Mutating a minibinder against fluoroacetyl-CoA thioesterase

The target is a bacterial fluoroacetyl-CoA thioesterase: MDLPLGIKGERSAEVSVSNTAKAMGSGSLEVFATPAMIALMEGAAVQALEPYQASSVGTALDVKHLAATPLGMRVWAVAQLIETERRRLIFSVEAFDEVEKIGEGRHERFLIQDEAFLKKAYAKTTPGAER

The starting design is a 93-residue minibinder: EEMPVPLQARIEKDTIDINIFEGDHTFLFLYDKRKEKLYARYILPDKNIPSSIKVKLNSDEEILEALMKQALKMMKKYSLEVSNKFVKQYILQ

Co-folded model of the target and the binder:
């Protein structure tokens, strides 16, 4: 796969009742949840790949959540492809709210073919071999 | 050697955005239809400059025009090089 290093993607969202730490069970406060920030960062990485019609799955995350964002505020994530090794992709990821940077780190993805990947995953719903 | 300035545009129910990525420069522009607010953000590896203004815009066409105007304004302010490439590619076609 010939994906150029340096390609970027972006996603944004509003902190809502459904993506706070309280709502997602990752904490007790009505602030933007860390797992929601991570999902937004993953979405930004996927957006970077869309022009190349490249399907991938997330395999690793190493991120810091640097600041809290209140309910109702808008957040953004940006991802940039910084390294490739055959089918492994490493992204630099950052997140921001309306005021400041709120997160940063690395995200690894693996290139896949959708049908084959789903077939393997759903094979787990087949009862164990008779024996 | 002149590569196109990548521009991403998305039109959704409640938001319209354009994003411009050129080298280390990242420019993000979004209009929130519910809040009637235009967000702009310029990012370098060591810099993050957000801004916003409250403005009522009545159509997707009007919103896209406002986003493009704000993008040009911010690019002129922070990088003449990126601004000149943007104008050549998206304005003076």
């Amino acid at each position: 796969m010939d994906l150029p290093l340096g390609i970027k993607g972006e996603r944004s969202a509003e902190v809502s009742v459904s993506n706070t730490a309280k709502a997602m069970g990752s904490g007790s406060l009505e602030v933007f949840a860390t797992p929601a920030m991570i999902a937004l960062m993953e979405g930004a990485a996927v957006q970077a790949l869309e022009p190349y019609q490249a399907s991938s799955v997330g395999t690793a995350l190493d991120v810091k959540h640097l600041a809290a964002t209140p309910l109702g505020m808008r957040v953004w994530a940006v991802a940039q492809l910084i390294e490739t090794e055959r089918r492994r992709l490493i992204f630099s990821v950052e997140a921001f709210d309306e005021v400041e940077k709120i997160g940063e780190g690395r995200h690894e993805r693996f290139l896949i073919q959708d049908e084959a990947f789903l077939k393997k995953a759903y094979a787990k719903t087949t009862p164990g071999a008779e024996r | 050697e002149e590569m196109p300035v990548p521009l991403q545009a998305r039109i959704e129910k409640d938001t319209i955005d354009i994003n411009i990525f050129e080298g280390d420069h990242t420019f993000l522009f979004l209009y929130d239809k519910r809040k009637e607010k235009l967000y702009a953000r310029y990012i370098l590896p060591d810099k993050n400059i957000p801004s916003s203004i409250k403005v009522k815009l009545n159509s997707d066409e009007e919103i896209l025009e406002a986003l493009m105007k704000q993008a040009l304004k911010m690019m002129k302010k922070y990088s003449l090089e990126v601004s000149n490439k943007f104008v050549k590619q998206y304005i003076l076609q």

The site lies mostly on target strands, where charged K8, E10, R11, E14 and R74 accompany aromatic W76 and F96. The target's D97–K101 loop and helical Q47 complete it. All structures and outcomes here come from computation, not experiment. Mutations always refer to the binder, and the starting design is the initial running best.

In M3→P/D17→T, the loop methionine has no stable contact, while the strand aspartate lies near the target's like-charged E10. Predicted affinity improves, and both mutations are kept. P3 makes no contact, T17 grazes E10, and binder L28 loses contact with target W76. Relief of charge repulsion is a plausible reason, though neither mutation is tested alone.

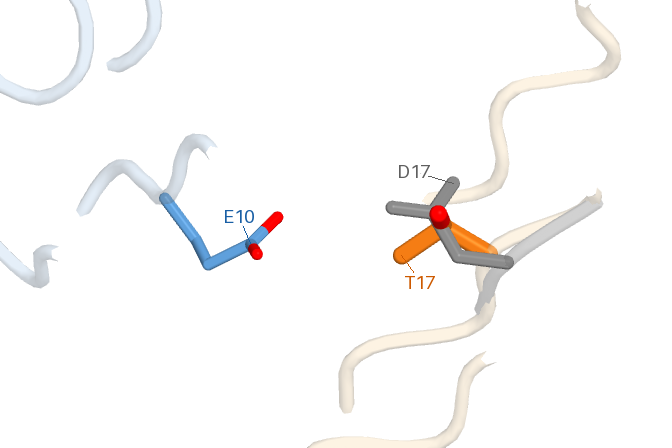
D17→T beside target E10, with the old side chain gray, the new one orange and target residues blue. Throughout, dashed lines are the polar contacts of just the one model drawn; the text counts only contacts that most of the models share.

I43→A/N48→S shortens two strand residues that rest against target F96. Grafting it onto the running best greatly loosens the modelled grip, and no reliable pose emerges. The smaller side chains probably leave the aromatic ring poorly covered.

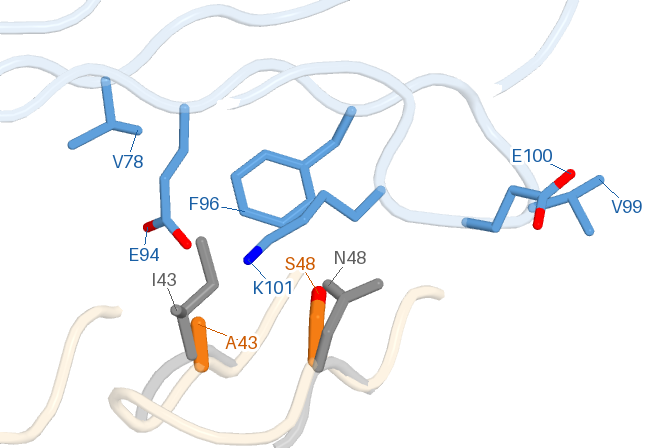
N48→S/I43→A laid onto the earlier design's pose, near target V78, F96 and V99.

H25→N/S83→Y changes a strand histidine that brushes target K8 and a helix serine with no stable contact. This mutant should bind more tightly, and it becomes the running best. N25 still only brushes K8 and Y83 engages nothing, so the contacts do not explain the gain.

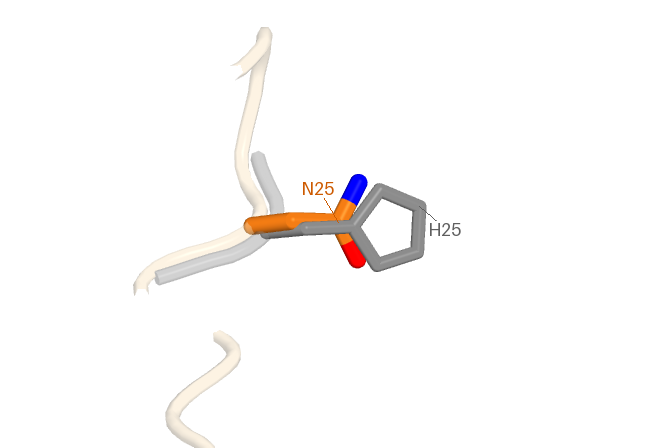
H25→N, with no target residue close enough to draw.

E2→D/Q89→E alters a loop and a helix position, neither in steady contact with the target. Predicted binding stays about flat, and the mutant is set aside. Both new residues remain uninvolved, although a salt bridge appears between binder K37 and target E98.

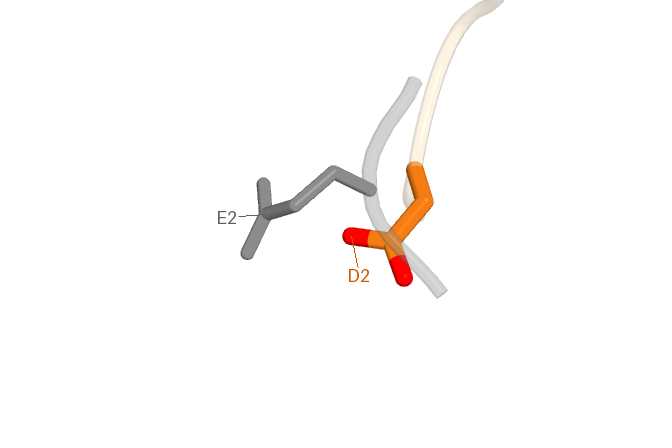
E2→D, with no target residue within drawing range.

E12→I/L28→F replaces a loop glutamate that grazes target R11 and a strand leucine lying against target E10. Computed binding is severely impaired. I12 makes no contact, while F28 touches E10 and V78. Binder R10 and R41 gain packing against target Q47 and W76, respectively, but R10 loses its salt bridge to E10, and binder G23 its backbone hydrogen bond to target K8. The larger ring may displace the sheet enough to break these polar links.

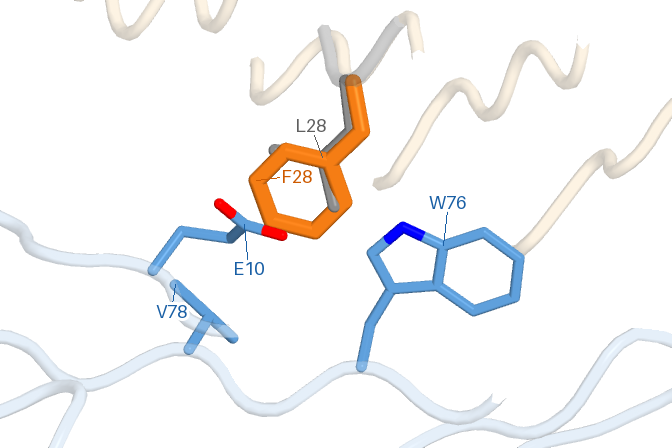
L28→F among target E10, W76 and V78.

With P6→V/Q89→E, a strand proline and the helix glutamine change, neither having a lasting target contact. Binding rises in the model, and both mutations are carried forward. The new residues make no contacts that would explain this. Valine generally suits a strand better than proline, so the benefit might lie in the binder's own fold.

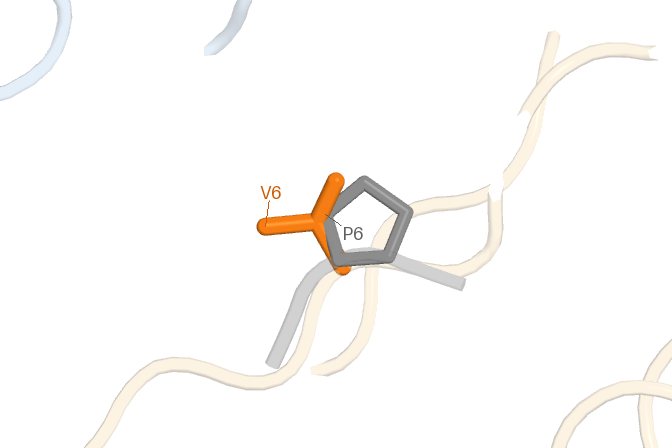
P6→V, with no target residue near enough to show.

T15→R/N25→Y enlarges two strand residues that lightly touch target R74 and K8, respectively. Predicted affinity declines steeply, and the complex cannot be placed with confidence. An arginine beside R74 could be repelled, and the tyrosine could crowd the edge of the site.

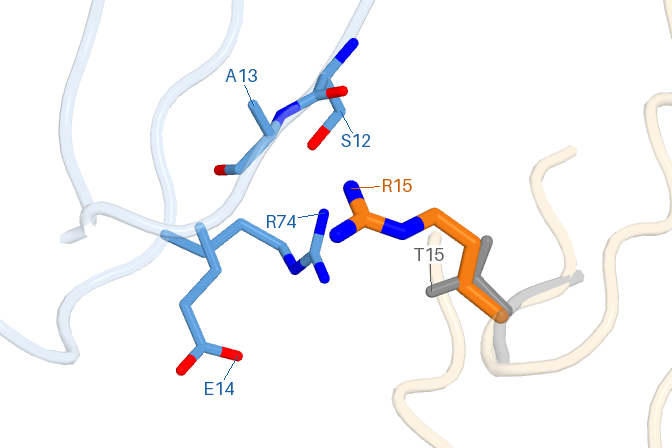
T15→R laid onto the earlier design's pose, near target S12, E14 and R74.

In K35→V/R41→K, the loop lysine hydrogen-bonds to the backbone of target G72, while the strand arginine lies against target F96 and bonds to the backbone of D97. The modelled grip becomes far looser, with no dependable pose. Valine cannot donate a side-chain hydrogen bond, and lysine keeps arginine's charge but lacks its flat guanidinium group, so either loss could matter.

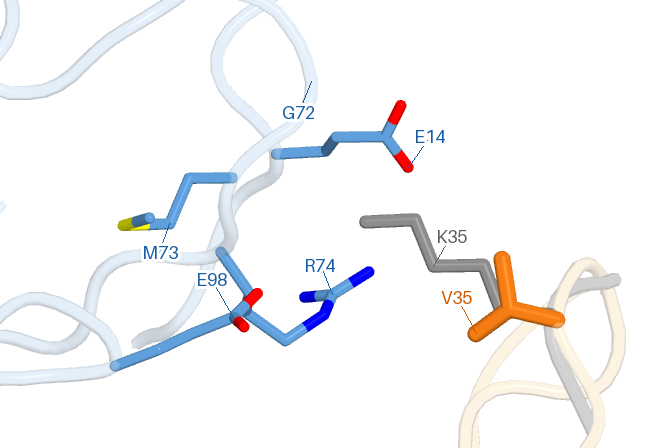
K35→V laid onto the earlier design's pose, near target G72, M73 and R74.

E12→L/Y39→I replaces the glutamate, by now salt-bridged to target R11, and a strand tyrosine that contacts target R74, W76 and E98 and hydrogen-bonds to the last. The mutant is expected to bind much less tightly. L12 has no contact, I39 reaches only W76, and binder R10 loses its bond to the backbone of target E10. Isoleucine probably lacks the reach, as well as the hydroxyl, to serve all three partners.

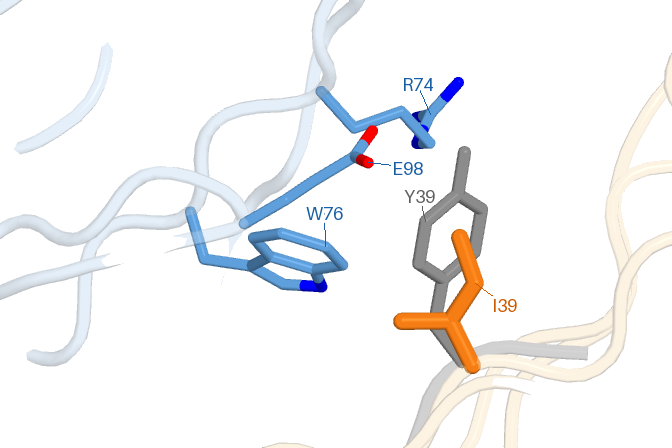
Y39→I facing target R74, W76 and E98.

E12→P/K35→F changes the loop residues linked to target R11 and the backbone of G72. Predicted binding falls sharply. P12 makes no contact, and F35 settles against target E14. Binder D32 no longer sits close to the like-charged E14, but that relief and the new packing apparently cannot offset two lost polar links.

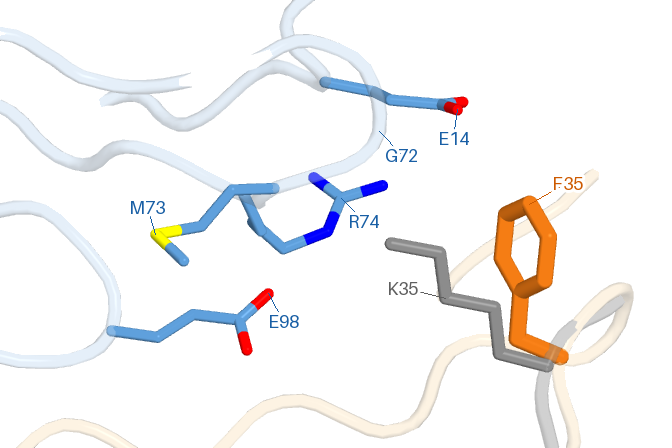
K35→F near target E14, G72 and R74.

I16→E/I49→S makes two strand isoleucines polar, neither having a stable target contact. Computed binding is essentially unchanged, and the running best stands. The replacements also stay clear of the target, which likely explains the tolerance.

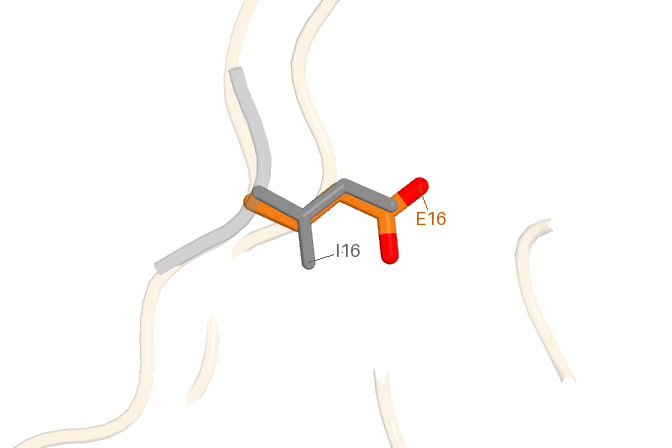
I16→E, with no target residue close enough to draw.

K35→T/P50→M alters the lysine bonded to target G72 and a strand proline that skims target E98 and V99. Binding drops heavily in the model. T35 loses the contact, M50 rests against E98, binder R41 gains contact with target W76, and binder R34 approaches the like-charged target R74. Threonine is probably too short to reach G72, which fits the other K35 mutants, although each carries a second mutation.

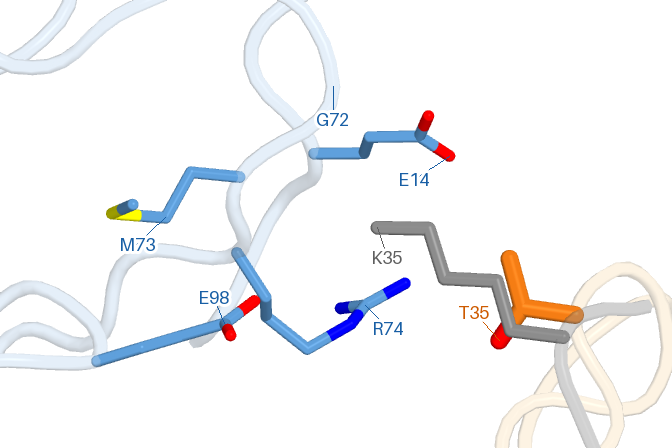
K35→T near target E14, G72 and M73.

N25→H/E89→Q reverts two earlier mutations, one grazing target K8 and one without contact. Predicted affinity shows no real departure from the running best, which is retained. The contacts stay the same. This hints that the earlier gains owe more to Y83 and V6, though neither is isolated.

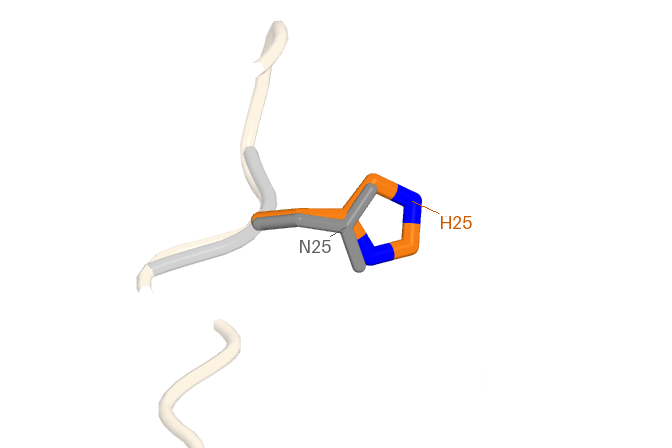
N25→H, with no target residue within drawing range.

In R10→F/D24→A, the strand arginine forms a salt bridge and a backbone hydrogen bond with target E10 but sits near the positive target R11, while the loop aspartate brushes target K8. The modelled grip is about the same, and the mutant is not adopted. F10 lies against target Q47, A24 still brushes K8, and binder E12 loses its bridge to R11. New packing and reduced repulsion may balance the lost polar bonds.

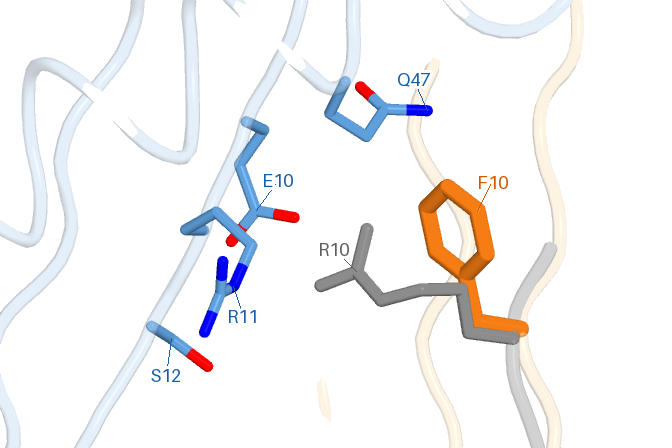
R10→F among target E10, R11, S12 and Q47.

F21→N/G23→V changes a strand phenylalanine resting on target K8 and a loop glycine whose backbone bonds to that same lysine. The mutant should bind far more weakly, and it yields no trustworthy pose. Asparagine offers little nonpolar surface to the lysine's aliphatic chain, and valine may disfavor a turn that glycine allows.

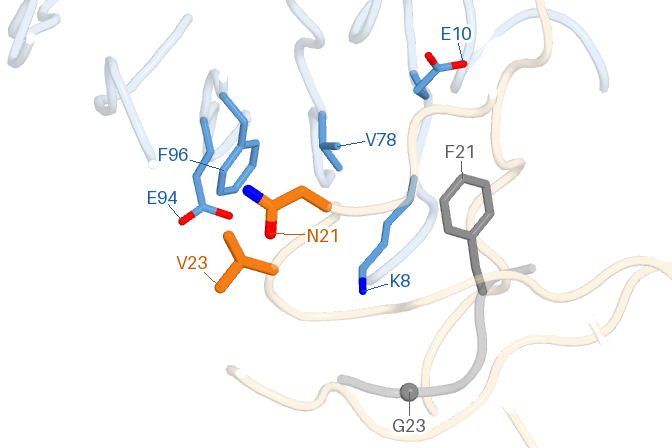
F21→N/G23→V laid onto the earlier design's pose, near target K8, E10 and F96.

R10→K/F21→Y conservatively replaces the arginine bonded to target E10 and the ring against target K8. Predicted binding goes down. Y21 still contacts K8, but K10 loses the bonds to E10 while remaining near target R11. Binder E12 also loses its bridge to R11, and binder N19 its packing against E10. Unlike phenylalanine, lysine seems to keep the repulsion with nothing in return, although the tyrosine may contribute.

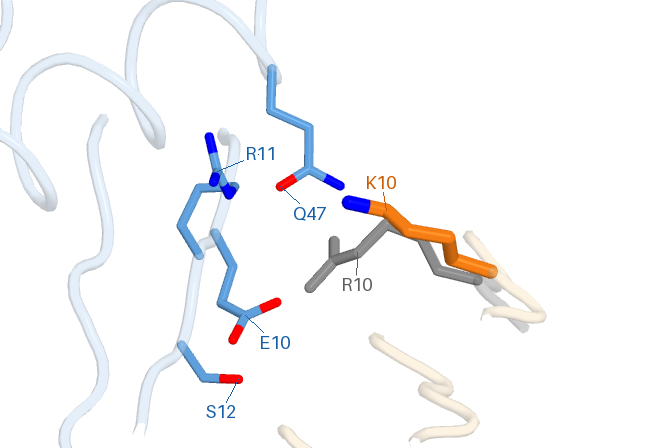
R10→K among target E10, R11, S12 and Q47.

The best design carries M3→P/P6→V/D17→T/H25→N/S83→Y/Q89→E and has a confidently modelled interface, with predicted binding far better than at the start: EEPPVVLQARIEKDTITINIFEGDNTFLFLYDKRKEKLYARYILPDKNIPSSIKVKLNSDEEILEALMKQALKMMKKYSLEVYNKFVKEYILQ

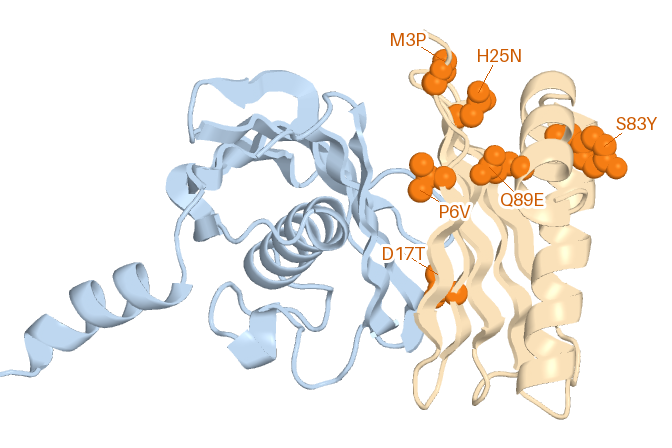
The final complex, with the target pale blue, the binder pale orange and side chains that differ from the start as orange spheres.

The predictions favor a binder that preserves its sheet's coverage of the target's aromatic residues and long charged side chains. Binder Y39 supplies a ring and hydroxyl across target R74, W76 and E98, while binder R41, I43 and N48 cover target F96. At target K8, the favored arrangement is an aromatic residue at binder position 21, glycine at 23 and a hydrogen bond from T26. Binder K35 provides a long donor for the backbone of target G72, and binder D32 and K37 pair with target R74 and E98.

Around target E10, the predictions favor leucine at binder position 28, a hydrogen bond from N19 and a neutral residue at 17. Binder position 10 accepts arginine or, alongside D24→A, phenylalanine, and glutamate at 12 is best retained opposite target R11. The changes to avoid are shrinking the residues over F96 and W76, removing the G72 donor, adding bulk at binder position 23 or 28, and bringing positive charge toward target R74. Because the mutations come in pairs, these preferences are inferences, and the predicted gains all involve positions at the rim of the interface or outside it.